Redesigning an antibody against a bacterial transcriptional accessory protein

The target is a bacterial transcriptional accessory protein, or possibly one domain of it: MAFPLDPRDKIETFEFDPRVKTPEDLVTGMELPGIVTNITNFGAFVDIGVHQDGLVHISQLAYRFVKDPNEVVKLHQHVRVKVLEVDRRRHRISLTMKF

Its site combines an aromatic patch with a stretch of acidic residues and arginines. The binder is an antibody Fv that starts as: VH: QVQLQQSGGGLVQPGGSMKIFCAASGFDIYLEYEDWVRQSPEKGLEWVAEITVGYVHSETYYAESVKGRFTITRDDSKSRMSLQMNSLRAEDTGIYYCSGTNLYNSYWGQGTTVTVSS VL: DIQLTQTPLSLPVSLGDQASISCRSSQSLEDSNGTNLLHWYLQKPGQSPKLLIYKASNRASGVPDRFSGSGSGTDFTLKISSVEAEDLGVYFCSQDLDLKTFGGGTKLEIK

All structures and binding outcomes here are computed rather than measured. Numbering runs sequentially along each chain, not by an antibody scheme. Binder residues are marked heavy or light, and unmarked residues are the target's. Each mutant is made from, and compared with, the best design so far, called the reference.

1. Does heavy Val56→Asp/light Asp98→Ser, at positions without steady target contact, reduce affinity? No, predicted affinity increases, and this becomes the reference. The pose shifts, with heavy Asp56 grazing Phe42 and Phe45, light Ser98 grazing Arg89, and heavy Thr52 gaining a hydrogen bond to Arg92. The benefit may be indirect.

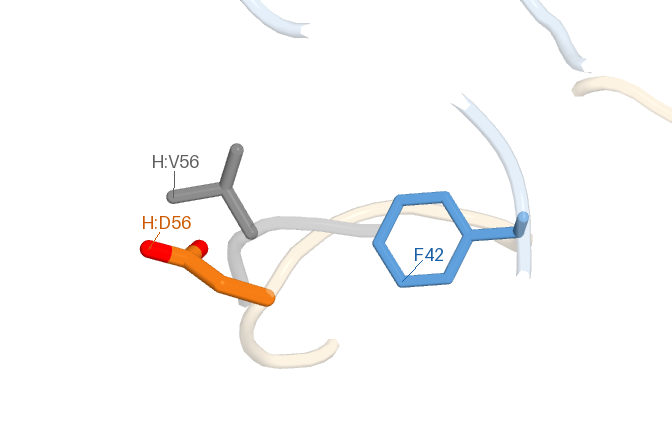
Heavy Val56→Asp near Phe42, overlaid on the new pose, with the old side chain gray, the new orange and the target blue. Dashes in these pictures mark polar contacts in a single prediction; the text counts only contacts that most of the models share.

2. Heavy Val53 makes a backbone hydrogen bond with Arg92, while heavy Tyr55 lies against Phe45, Leu55 and Arg92 and bonds to Ile93's backbone. How does heavy Val53→Pro/heavy Tyr55→Lys alter the interaction? The predicted interaction is greatly diminished. No reliable pose emerges, so contacts cannot explain the loss or implicate either change alone.

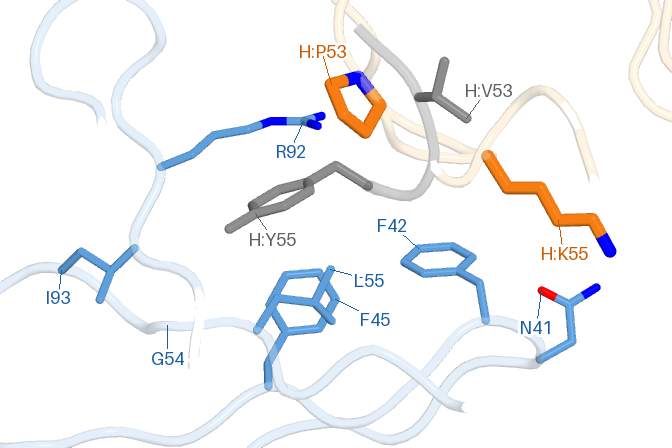
Heavy Val53→Pro/heavy Tyr55→Lys, overlaid on the earlier pose, near Phe42, Phe45 and Arg92.

3. What is the binding consequence of heavy Tyr55→Lys/light Leu37→Arg, replacing that same tyrosine and a leucine without steady contact? Predicted binding is enhanced, and both changes are kept. In a shifted pose, heavy Lys55 contacts Asn38 and Phe45 and forms a salt bridge with Asp53. Light Arg37 bridges Glu85 and Asp87. Pairing with these acids probably outweighs its closeness to Arg90.

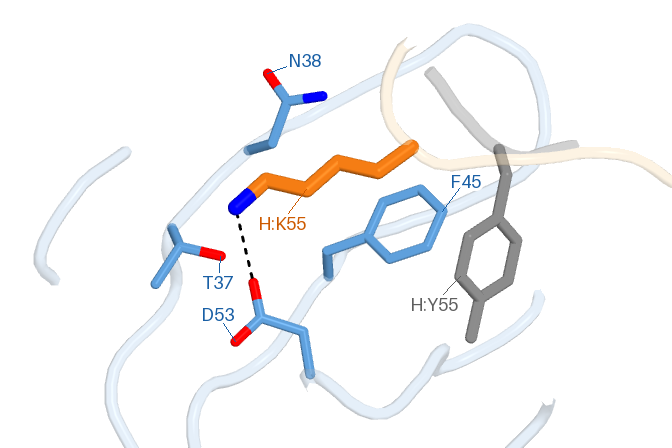
Heavy Tyr55→Lys, overlaid on the new pose, with Thr37, Asn38, Phe45 and Asp53.

4. Heavy Asn102 touches His57, while light Asp96 bonds to Arg89 and pairs with Arg90. Is heavy Asn102→Leu/light Asp96→Ser predicted to bind more strongly? No, it appears weaker. The leucine still touches His57, but the serine only brushes Arg90, suggesting that the lost salt bridge matters.

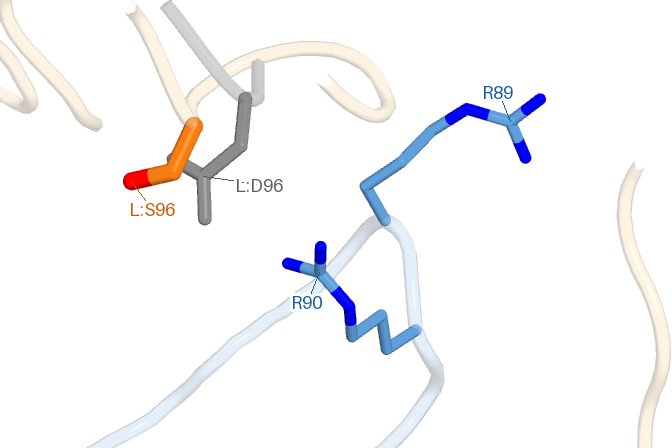
Light Asp96→Ser with Arg89 and Arg90.

5. Heavy Ile29 has no steady contact, while heavy Tyr104 rests on Glu85 and hydrogen-bonds to it. Does heavy Ile29→Leu/heavy Tyr104→Asp reduce affinity? Yes, predicted affinity falls sharply. Neither new residue engages the target, and some packing against His57 disappears. Glu85 may repel the added acid.

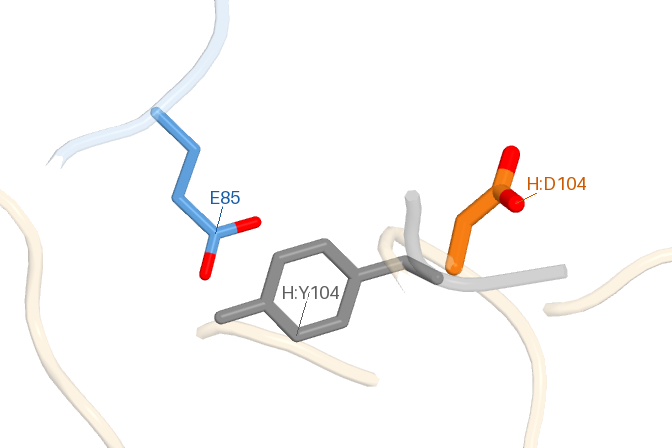
Heavy Tyr104→Asp with Glu85.

6. Heavy Tyr30 contacts Asn41, Phe42 and His57, heavy Tyr33 rests on Arg90, light Lys55 pairs with Glu85, and heavy Asp28 is unengaged. How does heavy Asp28→Thr/heavy Tyr30→His/heavy Tyr33→Trp/light Lys55→Gln alter the interaction? The predicted interaction is essentially unaltered, and the reference stays. The new rings keep the old contacts and the glutamine hydrogen-bonds to Glu85, so they seem adequate substitutes.

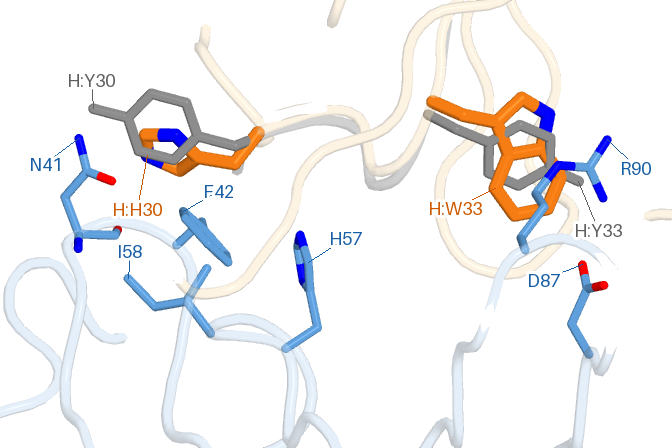
Heavy Tyr30→His/heavy Tyr33→Trp with Asn41, Phe42, His57 and Arg90.

7. Light Asp31 grazes Val86, and light Leu99 makes a backbone hydrogen bond with Arg89. What does light Asp31→Gly/light Leu99→Met do to binding? Predicted binding is reduced. The glycine loses contact, the methionine merely brushes Arg89, and heavy Tyr104 releases Glu85, perhaps because the loops sit differently.

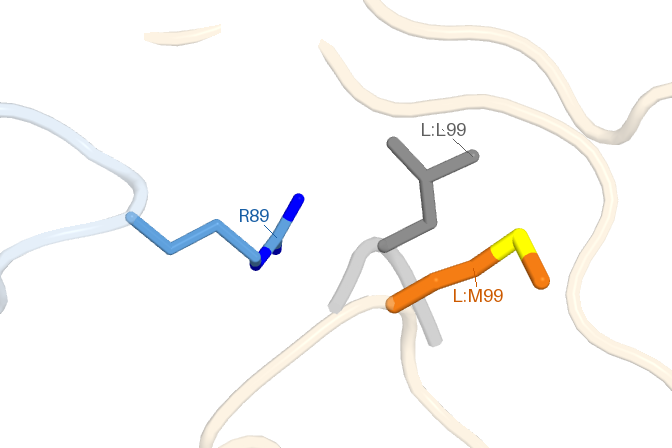
Light Leu99→Met with Arg89.

8. Heavy Glu32 touches His57, heavy Thr52 touches Arg90, and heavy Val53 contacts Phe42 and Arg92. Is heavy Glu32→Leu/heavy Thr52→Val/heavy Val53→Pro predicted to bind more strongly? Yes, it appears to, and it becomes the reference. Those contacts persist and heavy Leu32 adds a backbone bond to Arg92, although heavy Tyr104 leaves Glu85. Less polar side chains may be easier to bury here. The proline, also in mutant 2, evidently fits in this setting.

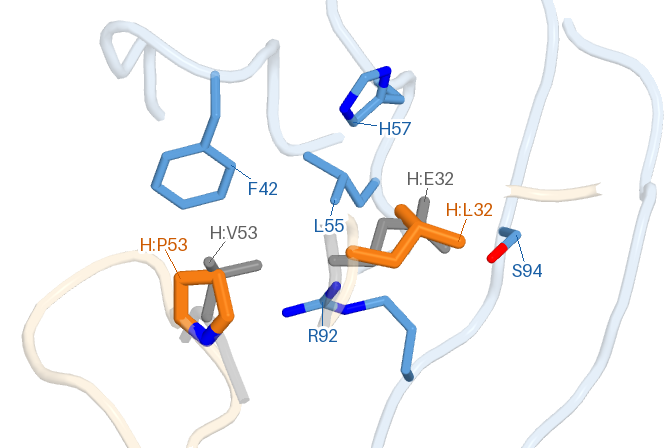
Heavy Glu32→Leu/heavy Val53→Pro with Phe42, Leu55, His57 and Arg92.

9. Heavy Tyr30 now also reaches Ile58, and heavy Tyr33 still rests on Arg90. Does heavy Tyr30→Leu/heavy Tyr33→Phe reduce affinity? Yes, predicted affinity drops greatly. The leucine misses Ile58 and the phenylalanine loses Arg90. Given mutant 6, one or both positions may need a ring bearing a polar group.

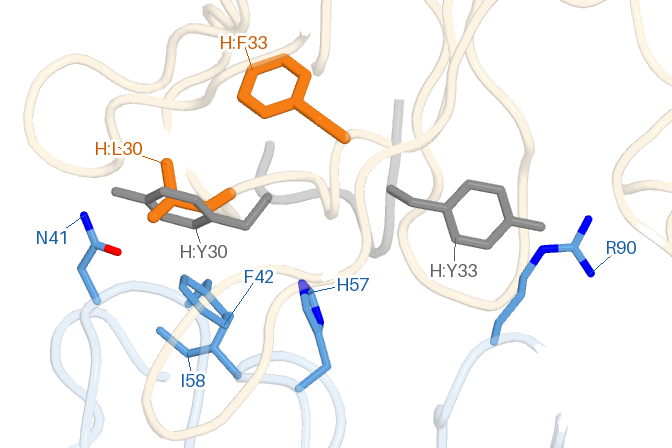
Heavy Tyr30→Leu/heavy Tyr33→Phe with Phe42, His57, Ile58 and Arg90.

10. Heavy Ile29 is unengaged and heavy Leu31 grazes His57. Light Asn33 touches Val86 and bonds to the backbones of Pro23 and Leu26, while light Lys100 sits near Arg90. How does heavy Ile29→Asn/heavy Leu31→Phe/light Asn33→His/light Lys100→Pro alter the interaction? The predicted interaction is enhanced, and all four changes are kept. The histidine adds packing against Glu24, the proline meets Arg89, and the heavy changes add no contacts. Better packing and relief of charge repulsion may both contribute.

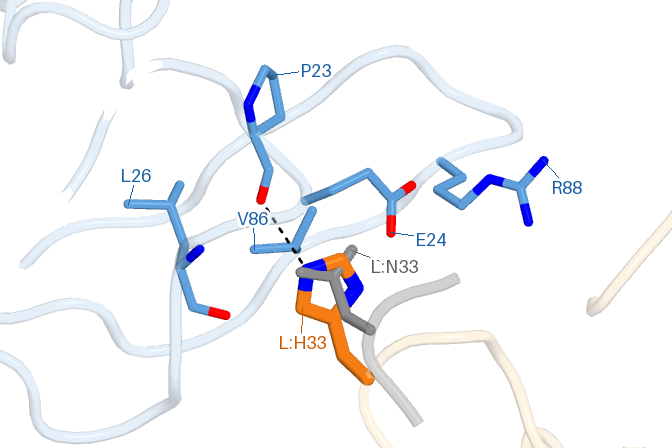
Light Asn33→His with Pro23, Glu24, Leu26 and Val86.

11. Light Ser32 brushes Glu24 and Arg88, and light Asp96 holds Arg89 and Arg90. What is the binding consequence of light Ser32→Arg/light Asp96→Asn? Predicted binding is reduced. The arginine pairs with Glu24 but approaches positive Arg88. The asparagine keeps the backbone bond to Arg89 but loses the Arg90 salt bridge, again suggesting that this charge matters.

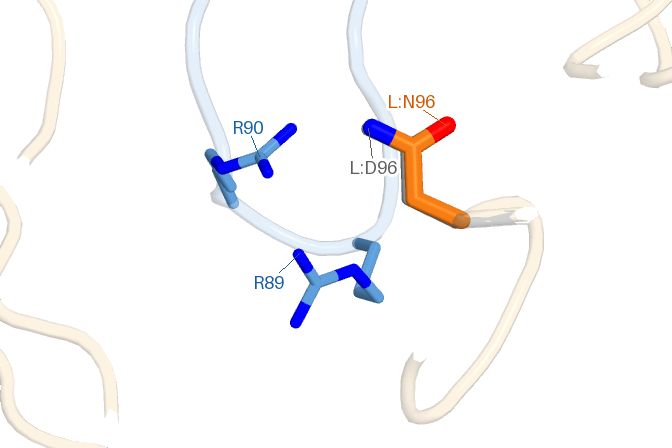
Light Asp96→Asn with Arg89 and Arg90.

12. Heavy Asp28 skims His57, Ile58 and Ser59, while light Ala60 has no steady contact. Is heavy Asp28→Thr/light Ala60→Tyr predicted to bind more strongly? No, it appears comparable, and the reference stays. Neither new residue engages the target, so both positions seem peripheral.

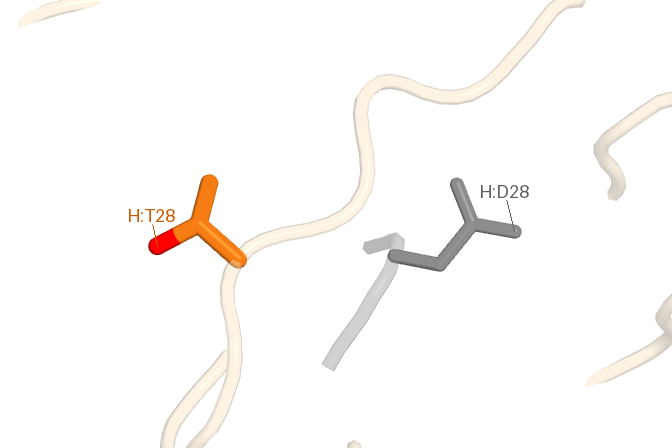
Heavy Asp28→Thr, overlaid on the new pose, with no target residue close enough to draw.

13. Heavy Val52 touches Arg90, and heavy Pro53 contacts Phe42 and Arg92. Heavy Gly54 skims Phe42, Phe45 and Arg92, and light Leu97 grazes Arg89. Does heavy Val52→Leu/heavy Pro53→Val/heavy Gly54→Ser/light Leu97→Ser reduce affinity? Yes, predicted affinity decreases. The contacts are unchanged and do not explain why, though the proline and glycine may help shape their loop.

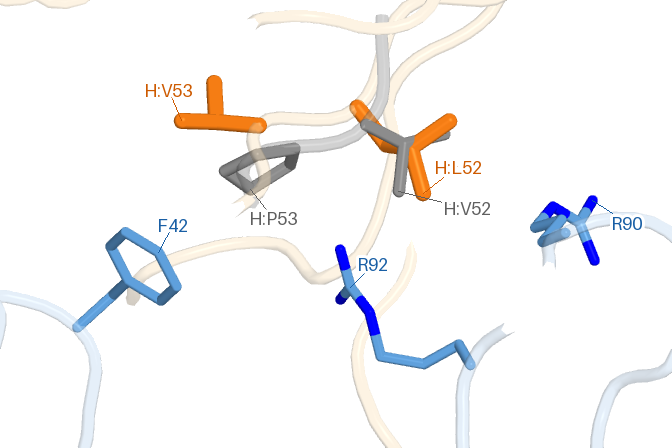
Heavy Val52→Leu/heavy Pro53→Val with Phe42, Arg90 and Arg92.

14. Heavy Ser58 lacks steady contact, and light Leu97 grazes Arg89. How does heavy Ser58→Asp/light Leu97→Tyr alter the interaction? It leaves the predicted interaction about the same, and neither change is kept. The aspartate finds no partner and the tyrosine only brushes Arg89, which likely accounts for the result.

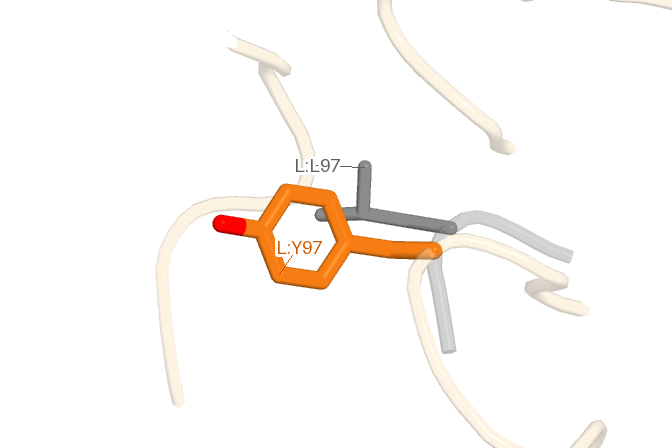
Light Leu97→Tyr, with no target residue close enough to draw.

15. Heavy Pro53 contacts Phe42 and Arg92, and light His33 holds Pro23, Glu24, Leu26 and Val86. Light Pro100 rests against Arg89, which light Leu97 grazes. What does heavy Pro53→Leu/light His33→Gln/light Leu97→Tyr/light Pro100→Ile do to binding? Predicted binding is reduced. The leucine and tyrosine preserve the old contacts, but the glutamine loses Glu24 and Leu26, and the isoleucine only skims Arg89 and Arg90. This looser light-chain fit may be responsible.

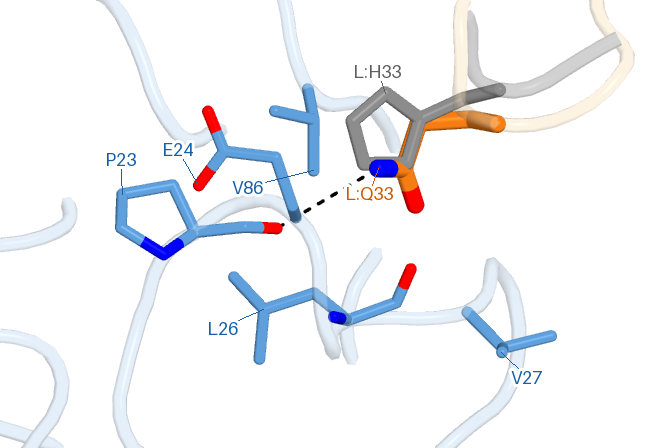
Light His33→Gln with Pro23, Glu24, Leu26 and Val86.

16. Heavy Tyr33 lies against Arg90, and light Pro100 against Arg89. Is heavy Tyr33→Arg/light Pro100→Ile predicted to bind more strongly? No, it appears weaker. The arginine places positive charge against Arg90, which the isoleucine merely brushes. Salt bridges from heavy Glu50 to Arg89 and light Asp96 to Arg90 vanish, plausibly through repulsion or loss of the proline.

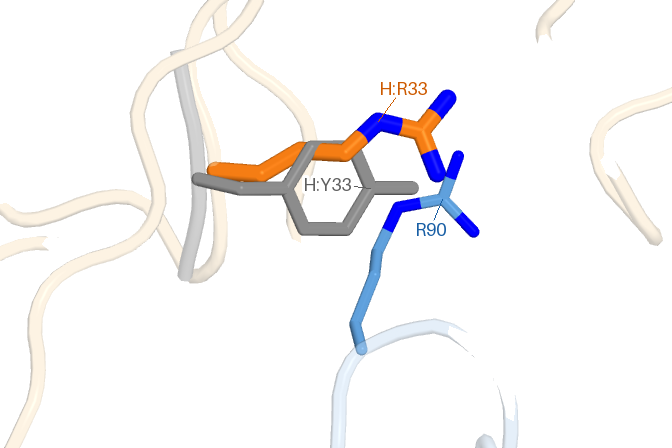
Heavy Tyr33→Arg with Arg90.

17. Heavy Asn105 is unengaged, and light Leu97 grazes Arg89. Does heavy Asn105→Leu/light Leu97→Tyr reduce affinity? No, predicted affinity seems steady, and the reference stays. Neither position gains contact, and light His33 loses its bond to Leu26 at little apparent cost.

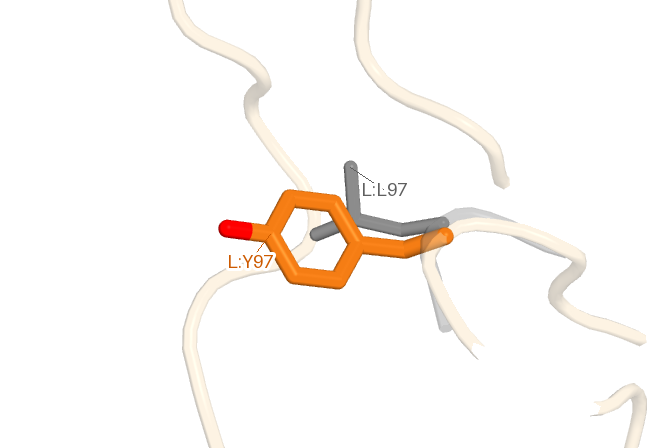
Light Leu97→Tyr, with no target residue within drawing distance.

18. Heavy Gly54 skims Phe42, Phe45 and Arg92, and heavy Tyr104 now only grazes Gln60. How does heavy Gly54→Arg/heavy Tyr104→His alter the interaction? The predicted interaction is essentially unaltered, and neither change is kept. The histidine makes no steady contact. The arginine bonds to the backbones of Arg90 and His91, perhaps offset by repulsion from Arg92, so glycine is apparently not essential here.

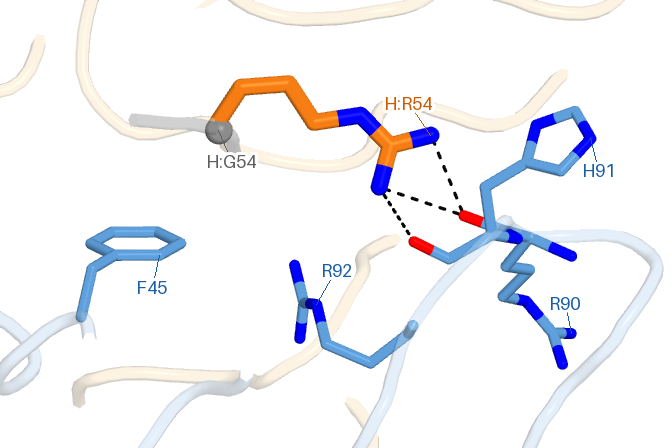
Heavy Gly54→Arg with Phe45, Arg90, His91 and Arg92.

The best design is mutant 10, which also carries the changes of mutants 1, 3 and 8. It has a confidently modelled interface and is predicted to bind far better than the start: VH: QVQLQQSGGGLVQPGGSMKIFCAASGFDNYFLYEDWVRQSPEKGLEWVAEIVPGKDHSETYYAESVKGRFTITRDDSKSRMSLQMNSLRAEDTGIYYCSGTNLYNSYWGQGTTVTVSS VL: DIQLTQTPLSLPVSLGDQASISCRSSQSLEDSHGTNRLHWYLQKPGQSPKLLIYKASNRASGVPDRFSGSGSGTDFTLKISSVEAEDLGVYFCSQDLSLPTFGGGTKLEIK

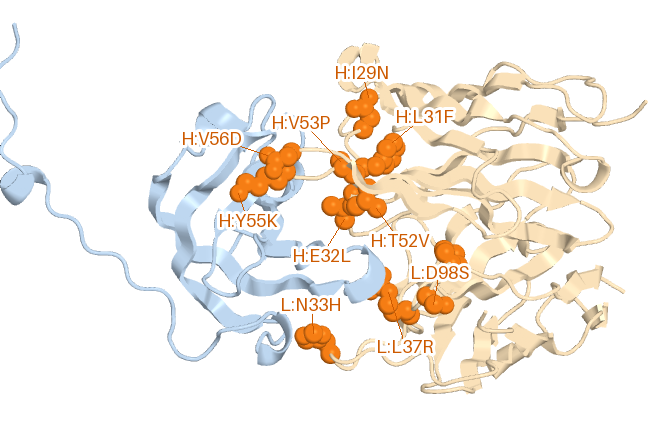
The final complex, with the target pale blue, the binder pale orange and side chains that differ from the start as orange spheres.

The predictions favor matching this target's charges locally. Acids at heavy 50 and light 96 engage Arg89 and Arg90. Lysine at heavy 55 meets Asp53, arginine at light 37 meets Glu85 and Asp87, and light 55 offers Glu85 a lysine or a neutral hydrogen-bond donor.

For packing, they favor polar aromatic rings at heavy 30, heavy 33 and light 33, nonpolar leucine, valine and proline at heavy 32, 52 and 53, and proline at light 100. They disfavor neutralizing light 96, placing an acid at heavy 104, or adding positive charge at heavy 33. Every mutant combines several changes, so each single-position preference remains an inference.